The nanobody reviewed here covers a mostly helical face of a DUF4398 domain-containing protein from Nitrosococcus. An exposed phenylalanine lies at the middle of that face, with an arginine toward one end and a polar stretch of serine, glutamine and glutamate toward the other. All structures and changes in binding described here come from computation, and none has been measured at the bench.

Target sequence: MLLPQTSSIKLLGILVATTGLGGLSSCASIPPPRGEVAEATFAVSEAQEAEASQYAPAELRSARKKLKAAESAMAEEDYEKARRLAEQALVDAQLAEAKAQAEIQRQGVEELRKSIEILRRELNKRSGSS

Starting nanobody: QVQLVESGGGLVQAGGSLRLSCAASGSIDSIKLIGWYRQAPGKQRELVAAIDDSDGTSYGDFVKGRFTISRGNAKNTVYLQMNSLSVEDTAVYYCAAYVPLGLYIGKSYWGQGTQVTVSS

The predicted pose of the binder on its target:
């Protein structure tokens, strides 16, 4: 007379249902991230056009490396990895572009300030000799 | 060296349609990827659609099947057919092309943009 044992067997049926769901991990169902790769491709090109090779080389190298890895993952049909890498490449490329643009602007302001100081010194010399 | 000229923008009622054209000139056989970006005021520029040199297409998630990118017969023109337009589609639309110069080294070309305004 073991009434508690039959209740334990009924709980086993619940575990079988959850085990069946675990066997359906479909990582390969992610669609190819062609849009993300296209965006990263344009962004890396824009960063290069902004002279990031000179002014943000680490960020540009990181973006290119991730874009290459994203395209390799595309070829392997590992689309979740490809999407993640393409999105990371985009962020790194945008950072590279922004850093390069900021450095070019900073240098331009510095050159202007230097030119103004030279002109002020020349004007002071001329006023002193009159 | 590639030049891009957009046309076909304008004012349209919500639910309506527009067809944008991008005419490419210069070294057009070198283009690996060409497509459309848009930028609304105060927002980041976003990819709308792209087509590659094997006619593979891609679309931004917000498109939801409403837009279609296609290439003209002479391959110097790319079209964006925009259907079921809503106020959220109001933006400047830019044609963009990518020309590779080496492995993951290349040059982007951009048109001047065409305004699309969707009124309710």
């Amino acid at each position: 007379m073991l009434l508690p044992q039959t209740s334990s067997i009924k709980l086993l049926g619940i575990l079988v249902a959850t085990t069946g769901l675990g066997g359906l991990s479909s990582c390969a169902s992610i669609p190819p991230p062609r849009g993300e790769v296209a965006e990263a491709t344009f962004a890396v090109s824009e960063a290069q056009e902004a002279e990031a090779s000179q002014y943000a080389p680490a960020e540009l190298r990181s973006a290119r490396k991730k874009l290459k890895a994203a395209e390799s993952a595309m070829a392997e049909e590992d689309y979740e990895k490809a999407r993640r890498l393409a999105e990371q490449a985009l962020v790194d490329a945008q950072l590279a572009e922004a850093k390069a643009q900021a450095e070019i602007q900073r240098q331009g302001v510095e050159e202007l300030r230097k030119s103004i100081e030279i002109l002020r010194r020349e004007l002071n010399k001329r006023s002193g000799s009159s | 060296q590639v030049q891009l000229v957009e046309s076909g923008g304008g004012l349209v009622q919500a639910g309506g349609s527009l067809r944008l054209s991008c005419a490419a000139s210069g070294s057009i056989d070198s283009i690996k990827l060409i497509g459309w970006y848009r930028q609304a005021p105060g927002k980041q520029r976003e990819l709308v659609a792209a087509i590659d040199d094997s006619d593979g297409t891609s679309y931004g998630d917000f498109v939801k099947g409403r837009f279609t990118i296609s290439r003209g017969n002479a391959k110097n023109t790319v079209y964006l057919q925009m259907n079921s337009l809503s106020v959220e589609d109001t933006a400047v639309y830019y044609c963009a092309a990518y020309v590779p110069l080496g492995l993951y080294i290349g040059k982007s070309y951009w048109g001047q943009g065409t305004q699309v305004t969707v009124s309710s």

Residues are numbered sequentially along each chain, not by an antibody scheme. In the starting model, the binder's Leu33, Tyr37, Ala96 and Tyr98 gather around the target's Phe42. The binder's CDR2 meets target Arg34, while CDR3 and framework Trp110 supply hydrogen bonds to the target's Ser45 and Glu46. Each mutant is built on and compared with the baseline, meaning the best design up to that point.

## Mutant 1: K107Q

Lys107, in the binder's CDR3, only grazes the target's Ser45 and Glu49. Changing it to glutamine leaves predicted affinity about the same, and the baseline stands. Gln107 lies against Glu49 and hydrogen-bonds to it. A neutral hydrogen bond may simply be an even trade for the loose attraction between lysine and glutamate.

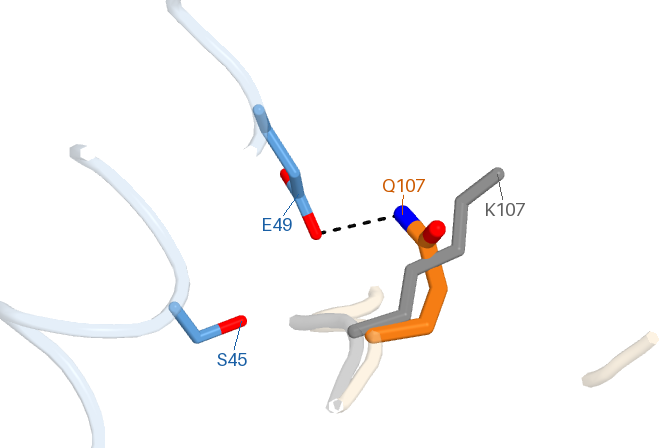
K107Q is shown with the old side chain in gray, the new one in orange, and target residues Ser45 and Glu49 in blue. The close-ups each come from a single predicted structure, whose polar contacts are dashed; a bond that most other predictions lack is treated as absent in the text.

## Mutant 2: S58L

Ser58 of the binder's CDR2 rests against the target's Arg34. With leucine in its place, predicted affinity falls sharply. The mutant yields no reliable model of the complex, so its contacts cannot be read. One plausible explanation is that the space beside Arg34 fits a small polar group but not a larger hydrocarbon.

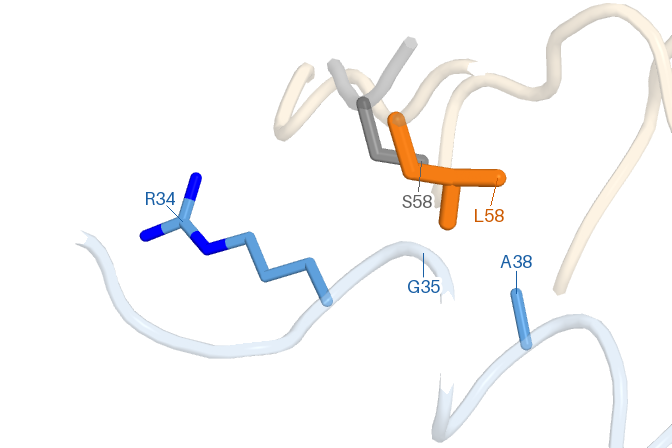
S58L is shown with the target's Arg34, Gly35 and Ala38.

## Mutant 3: S108I

In CDR3, the binder's Ser108 hydrogen-bonds to target Ser45 and Glu46 through its side chain, and to Ser45 through its backbone. Isoleucine here is expected to reduce affinity greatly. The binder's placement is too uncertain to describe new contacts. Isoleucine has no polar group, so it probably forfeits the side-chain bonds while pushing a greasy branch toward a carboxylate.

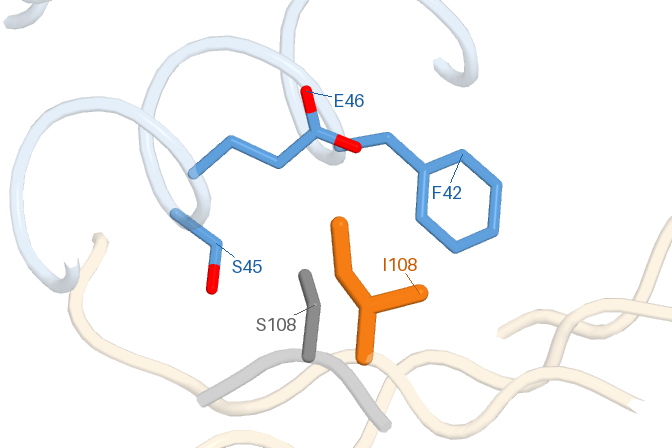
S108I appears alongside target residues Phe42, Ser45 and Glu46.

## Mutant 4: Y104H

The binder's Tyr104 reaches from CDR3 to the target's Leu67, Lys68 and Glu71, off to the side of the main helix. A histidine makes no appreciable difference to predicted affinity, and tyrosine stays. His104 keeps the contact with Lys68 and hydrogen-bonds to Glu71, but no longer meets Leu67. Either these changes cancel or this outlying patch contributes little.

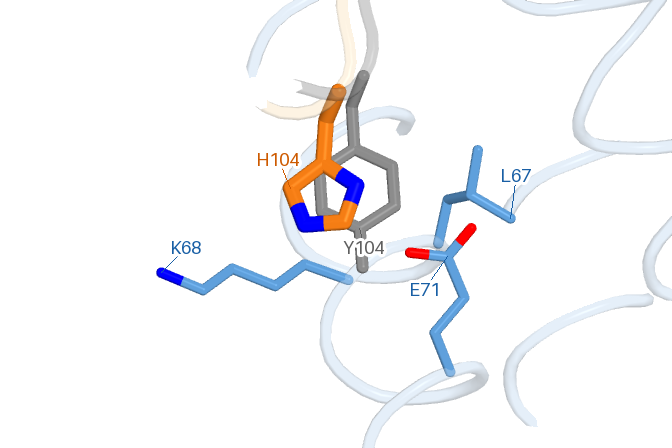
Y104H is drawn with Leu67, Lys68 and Glu71 of the target.

## Mutant 5: Y98V

Tyr98, in the binder's CDR3, lays its ring across the target's Thr41, Phe42 and Ser45. Predicted affinity falls when it becomes valine. Val98 still touches Thr41 and Phe42 but stops short of Ser45. The likely cost is coverage: a broad aromatic ring can span a turn of helix, whereas a short branched side chain buries less of it.

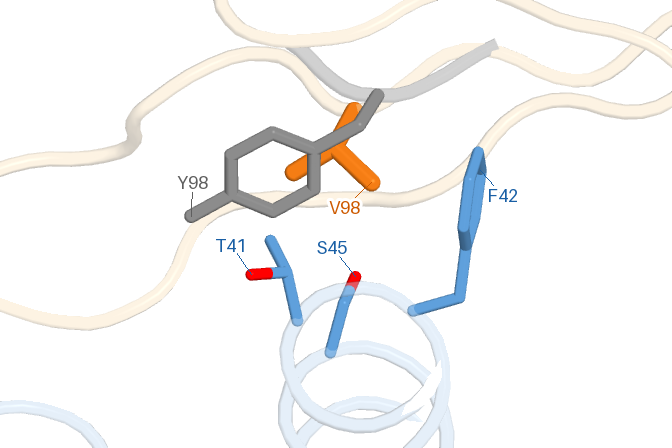
Y98V is seen with target residues Thr41, Phe42 and Ser45.

## Mutant 6: S108N

This mutation puts asparagine in place of the binder's Ser108, the hydrogen-bonding partner of target Ser45 and Glu46. Predicted affinity rises, and S108N enters the baseline.

Asn108 preserves the serine's bonds, adds a hydrogen bond to the backbone of target Phe42, and fits against Phe42 and Glu46. Elsewhere, the backbone of binder Tyr104 gains a hydrogen bond to target Arg64. An amide reaches farther than a hydroxyl and can still donate and accept, which probably explains why asparagine suits a site where the similarly sized isoleucine does not.

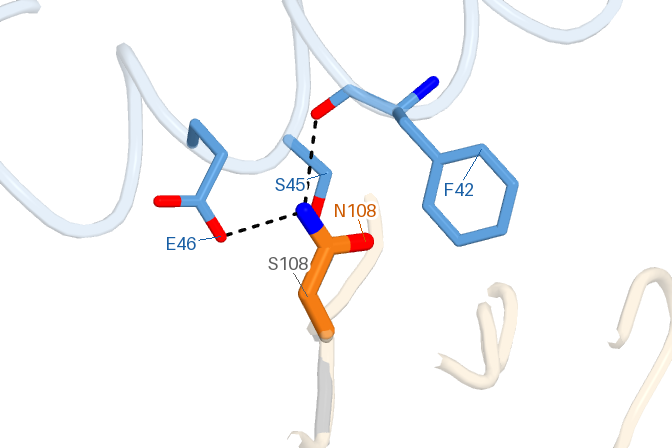
S108N is shown with target Phe42, Ser45 and Glu46, with the old binder laid onto the new pose.

## Mutant 7: G106L

Gly106 in the binder's CDR3 makes a backbone hydrogen bond to the target's Ser45. Leucine at this position brings a steep fall in predicted affinity. Leu106 presses against target Ser45 and Gln48, but the hydrogen bond is gone. Binder Tyr104 gains a backbone bond to Gln48 while losing its bond to target Arg64 and its contact with Leu67, and binder Leu47 parts from target Glu39. A bulky nonpolar group seems to displace the loop without replacing its polar link to Ser45.

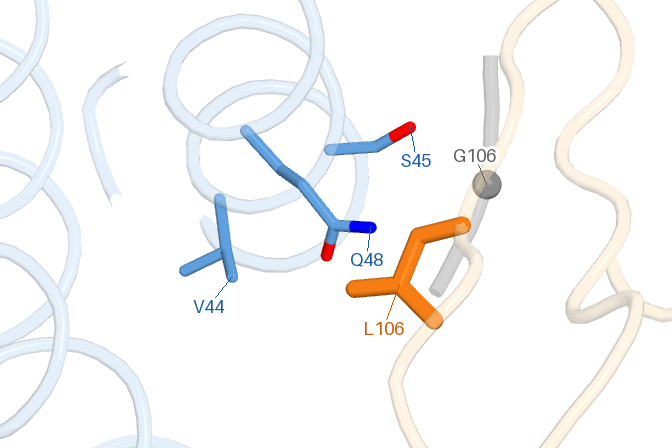
G106L is pictured with the target's Val44, Ser45 and Gln48.

## Mutant 8: G56T

The binder's Gly56, in CDR2, has only marginal contact with target Arg34. Threonine is expected to enhance affinity, so the baseline now carries G56T as well as S108N. Thr56 settles against Arg34, although binder Asn108 loses its close fit against target Phe42. The gain probably comes from covering more of the long arginine side chain, which glycine has no means to do.

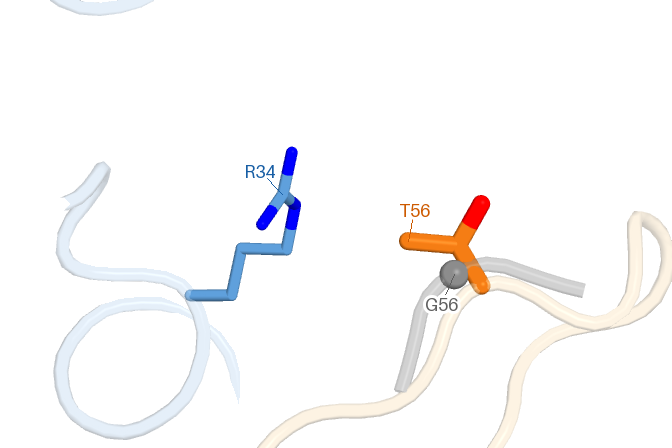
G56T is shown beside the target's Arg34.

## Mutant 9: L103H

Leu103 belongs to the binder's CDR3 but makes no lasting contact with the target. Predicted affinity holds level with histidine, and the mutation is not carried forward. His103 finds no consistent partner either, which suggests that this side chain lies outside the working interface.

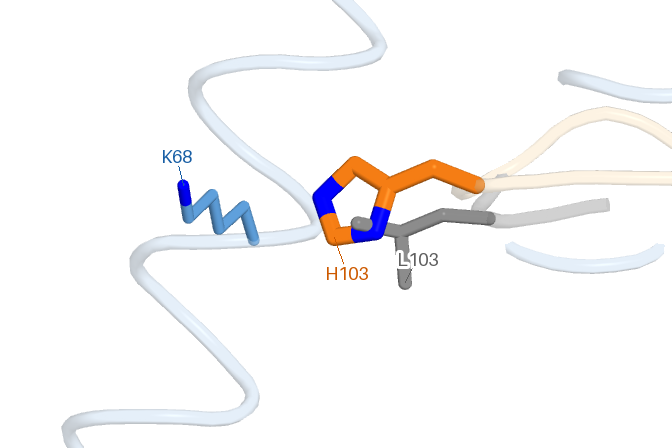
L103H is drawn with target residue Lys68.

## Mutant 10: L33I

From CDR1, the binder's Leu33 nestles against the target's Ala38 and Phe42. Swapping it for its isomer isoleucine is expected to reduce affinity. Ile33 touches the same residues, and binder Asn108 even regains its fit against Phe42, so the contacts do not explain the loss. Branching nearer the backbone may give a poorer match to the ring.

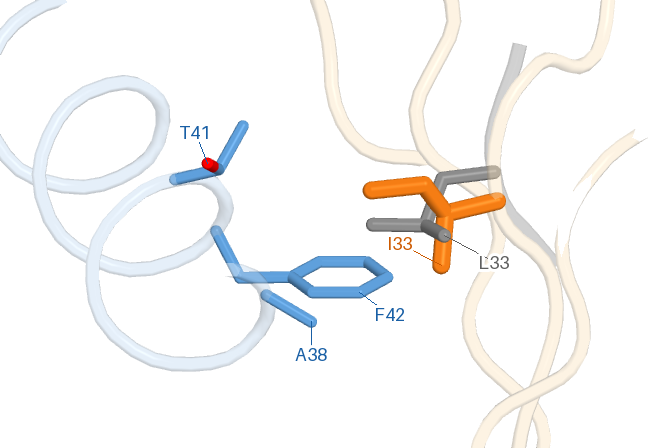
L33I appears with Ala38, Thr41 and Phe42 of the target.

## Mutant 11: Y104D

In the current baseline, binder Tyr104 lies along the target's Leu67, Lys68 and Glu71 and hydrogen-bonds to Glu71. Replacing it with aspartate leaves predicted affinity essentially unchanged, and the baseline keeps tyrosine. Asp104 gives up those contacts and merely brushes target Arg64. Taken with the histidine result, this suggests that the tyrosine's contacts, extensive as they look, add little.

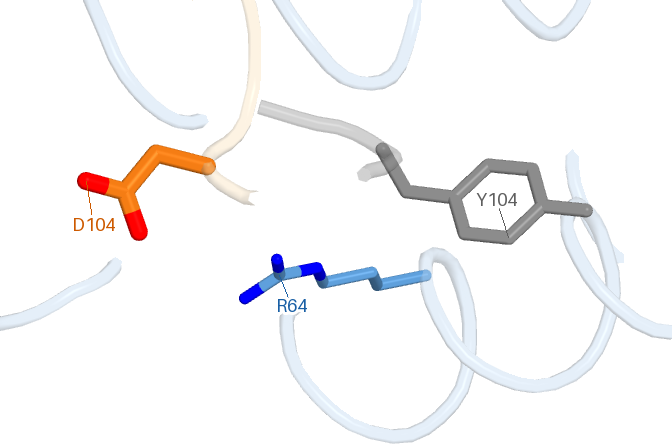
Y104D is shown with target Arg64, with the old binder superimposed on the new pose.

## Mutant 12: G106V

Valine now replaces the binder's Gly106, whose backbone bonds to target Ser45. Predicted affinity falls by a wide margin. Like leucine, Val106 touches target Ser45 and Gln48 without the hydrogen bond. Binder Tyr104 again forms a backbone bond to Gln48, and this time leaves the target's Leu67, Lys68 and Glu71. Since Y104D sheds that patch at no evident cost, the likelier cause is a branched hydrocarbon sitting where the polar link to Ser45 used to be.

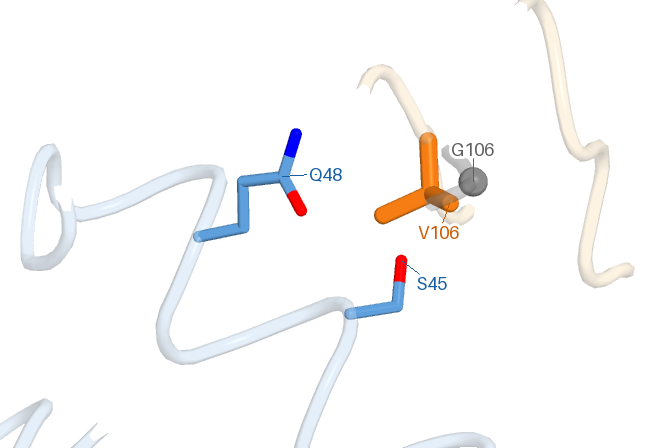
G106V is seen next to the target's Ser45 and Gln48.

## Mutant 13: A97F

Ala97, near the start of the binder's CDR3, is at the very edge of contact with target Phe42. Phenylalanine is expected neither to enhance nor to reduce affinity appreciably, so alanine stays. Phe97 engages Phe42 no more than alanine does, probably because it points away from the face used by its neighbours Ala96 and Tyr98.

Elsewhere, binder Lys107 loses a salt bridge to target Glu49, and binder Asn108 sits less closely against target Glu46. An unfavorable approach of binder Asp61 to target Glu36 also disappears, which may offset those losses.

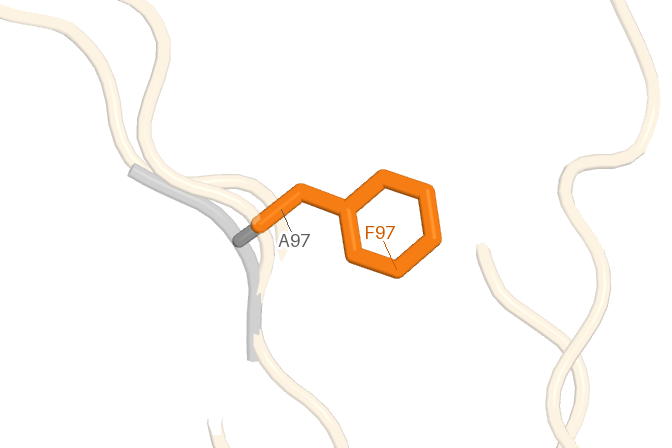
A97F is shown with the old binder laid onto the new pose and no target residue near enough to draw.

## Mutant 14: Y59F

The binder's Tyr59, in CDR2, makes only glancing contact with target Gly35. Removing its hydroxyl to give phenylalanine has no clear effect on predicted affinity, and the baseline is unchanged. Phe59 skims Gly35 in the same way, so the hydroxyl appears to do little for the interface.

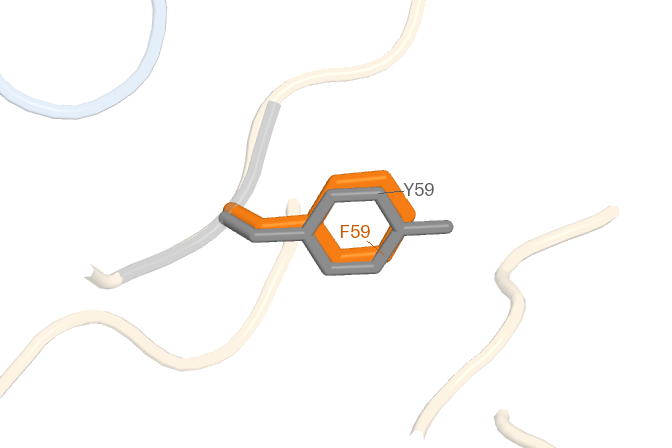
Y59F appears alone, as no target residue lies close enough to be drawn.

## Mutant 15: S58W

Here tryptophan takes the place of binder Ser58, which sits against target Arg34. A large fall in predicted affinity follows. Trp58 contacts the target's Arg34 and Gly35, but the nanobody shifts on the target, and binder Asp61 moves away from target Glu36. Together with the leucine result, this points to a tight space that admits a large side chain only by moving the binder.

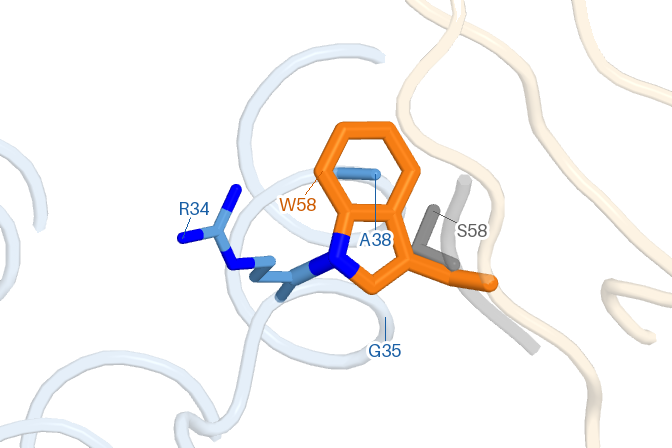
S58W is pictured with target residues Arg34, Gly35 and Ala38.

## Mutant 16: G106S

This mutation gives a serine side chain to binder Gly106, the backbone partner of target Ser45. It is expected to enhance affinity, and G106S joins the baseline.

Ser106 hydrogen-bonds to Ser45 through its hydroxyl and to target Gln48 through its backbone. Binder Leu47 gains contact with target Ala38, while binder Tyr104 lets go of the target's Leu67, Lys68 and Glu71. Serine is probably small enough to fit and, unlike leucine or valine, can maintain a polar link to Ser45.

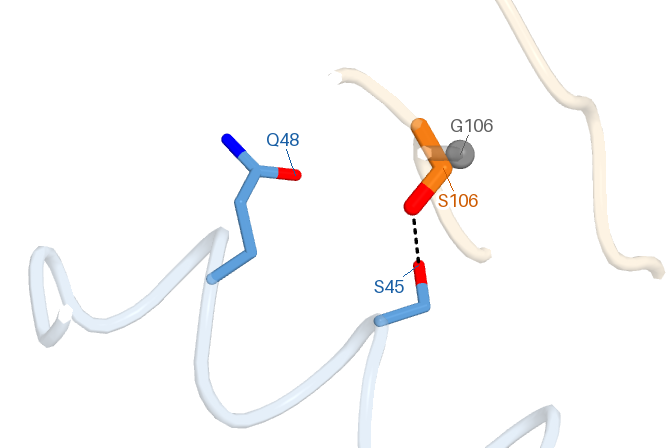
G106S is shown with Ser45 and Gln48 of the target.

## The best design and what the target wants

The best design of the series combines G56T, G106S and S108N. Its predicted affinity is far above that of the starting nanobody, and its interface is modelled with confidence.

Final nanobody: QVQLVESGGGLVQAGGSLRLSCAASGSIDSIKLIGWYRQAPGKQRELVAAIDDSDTTSYGDFVKGRFTISRGNAKNTVYLQMNSLSVEDTAVYYCAAYVPLGLYISKNYWGQGTQVTVSS

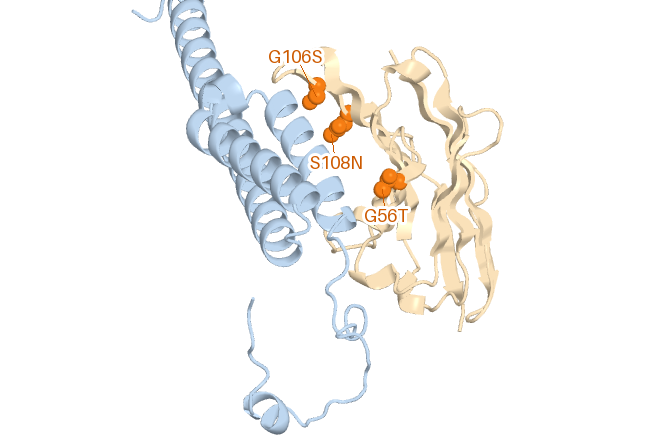
The whole final complex is shown with the target in pale blue, the binder in pale orange, and side chains that differ from the start as orange spheres.

At the centre, the predictions favor a hydrophobic cradle for target Phe42, formed by the binder's Leu33, Tyr37, Ala96 and Tyr98. Shape appears to matter here, since leucine is preferred to isoleucine at 33 and tyrosine to valine at 98.

Along the target's Ser45, Glu46, Gln48 and Glu49, they favor compact hydrogen-bonding side chains, namely serine at binder position 106 and asparagine at 108. In the final model, framework Arg45 of the binder also forms a salt bridge with Glu46, and its Trp110 hydrogen-bonds to the same residue, though neither is varied in this series. Binder Lys107 pairs with Glu49, but glutamine does about as well in the starting design.

Around target Arg34, the preference is for modest side chains, with threonine at binder position 56 and serine at 58. Binder positions 59, 97, 103 and 104 tolerate the substitutions tried but gain nothing from them. The changes to avoid are large hydrophobic residues at 58 and branched nonpolar ones at 106 or 108, which cause the steepest falls in predicted affinity.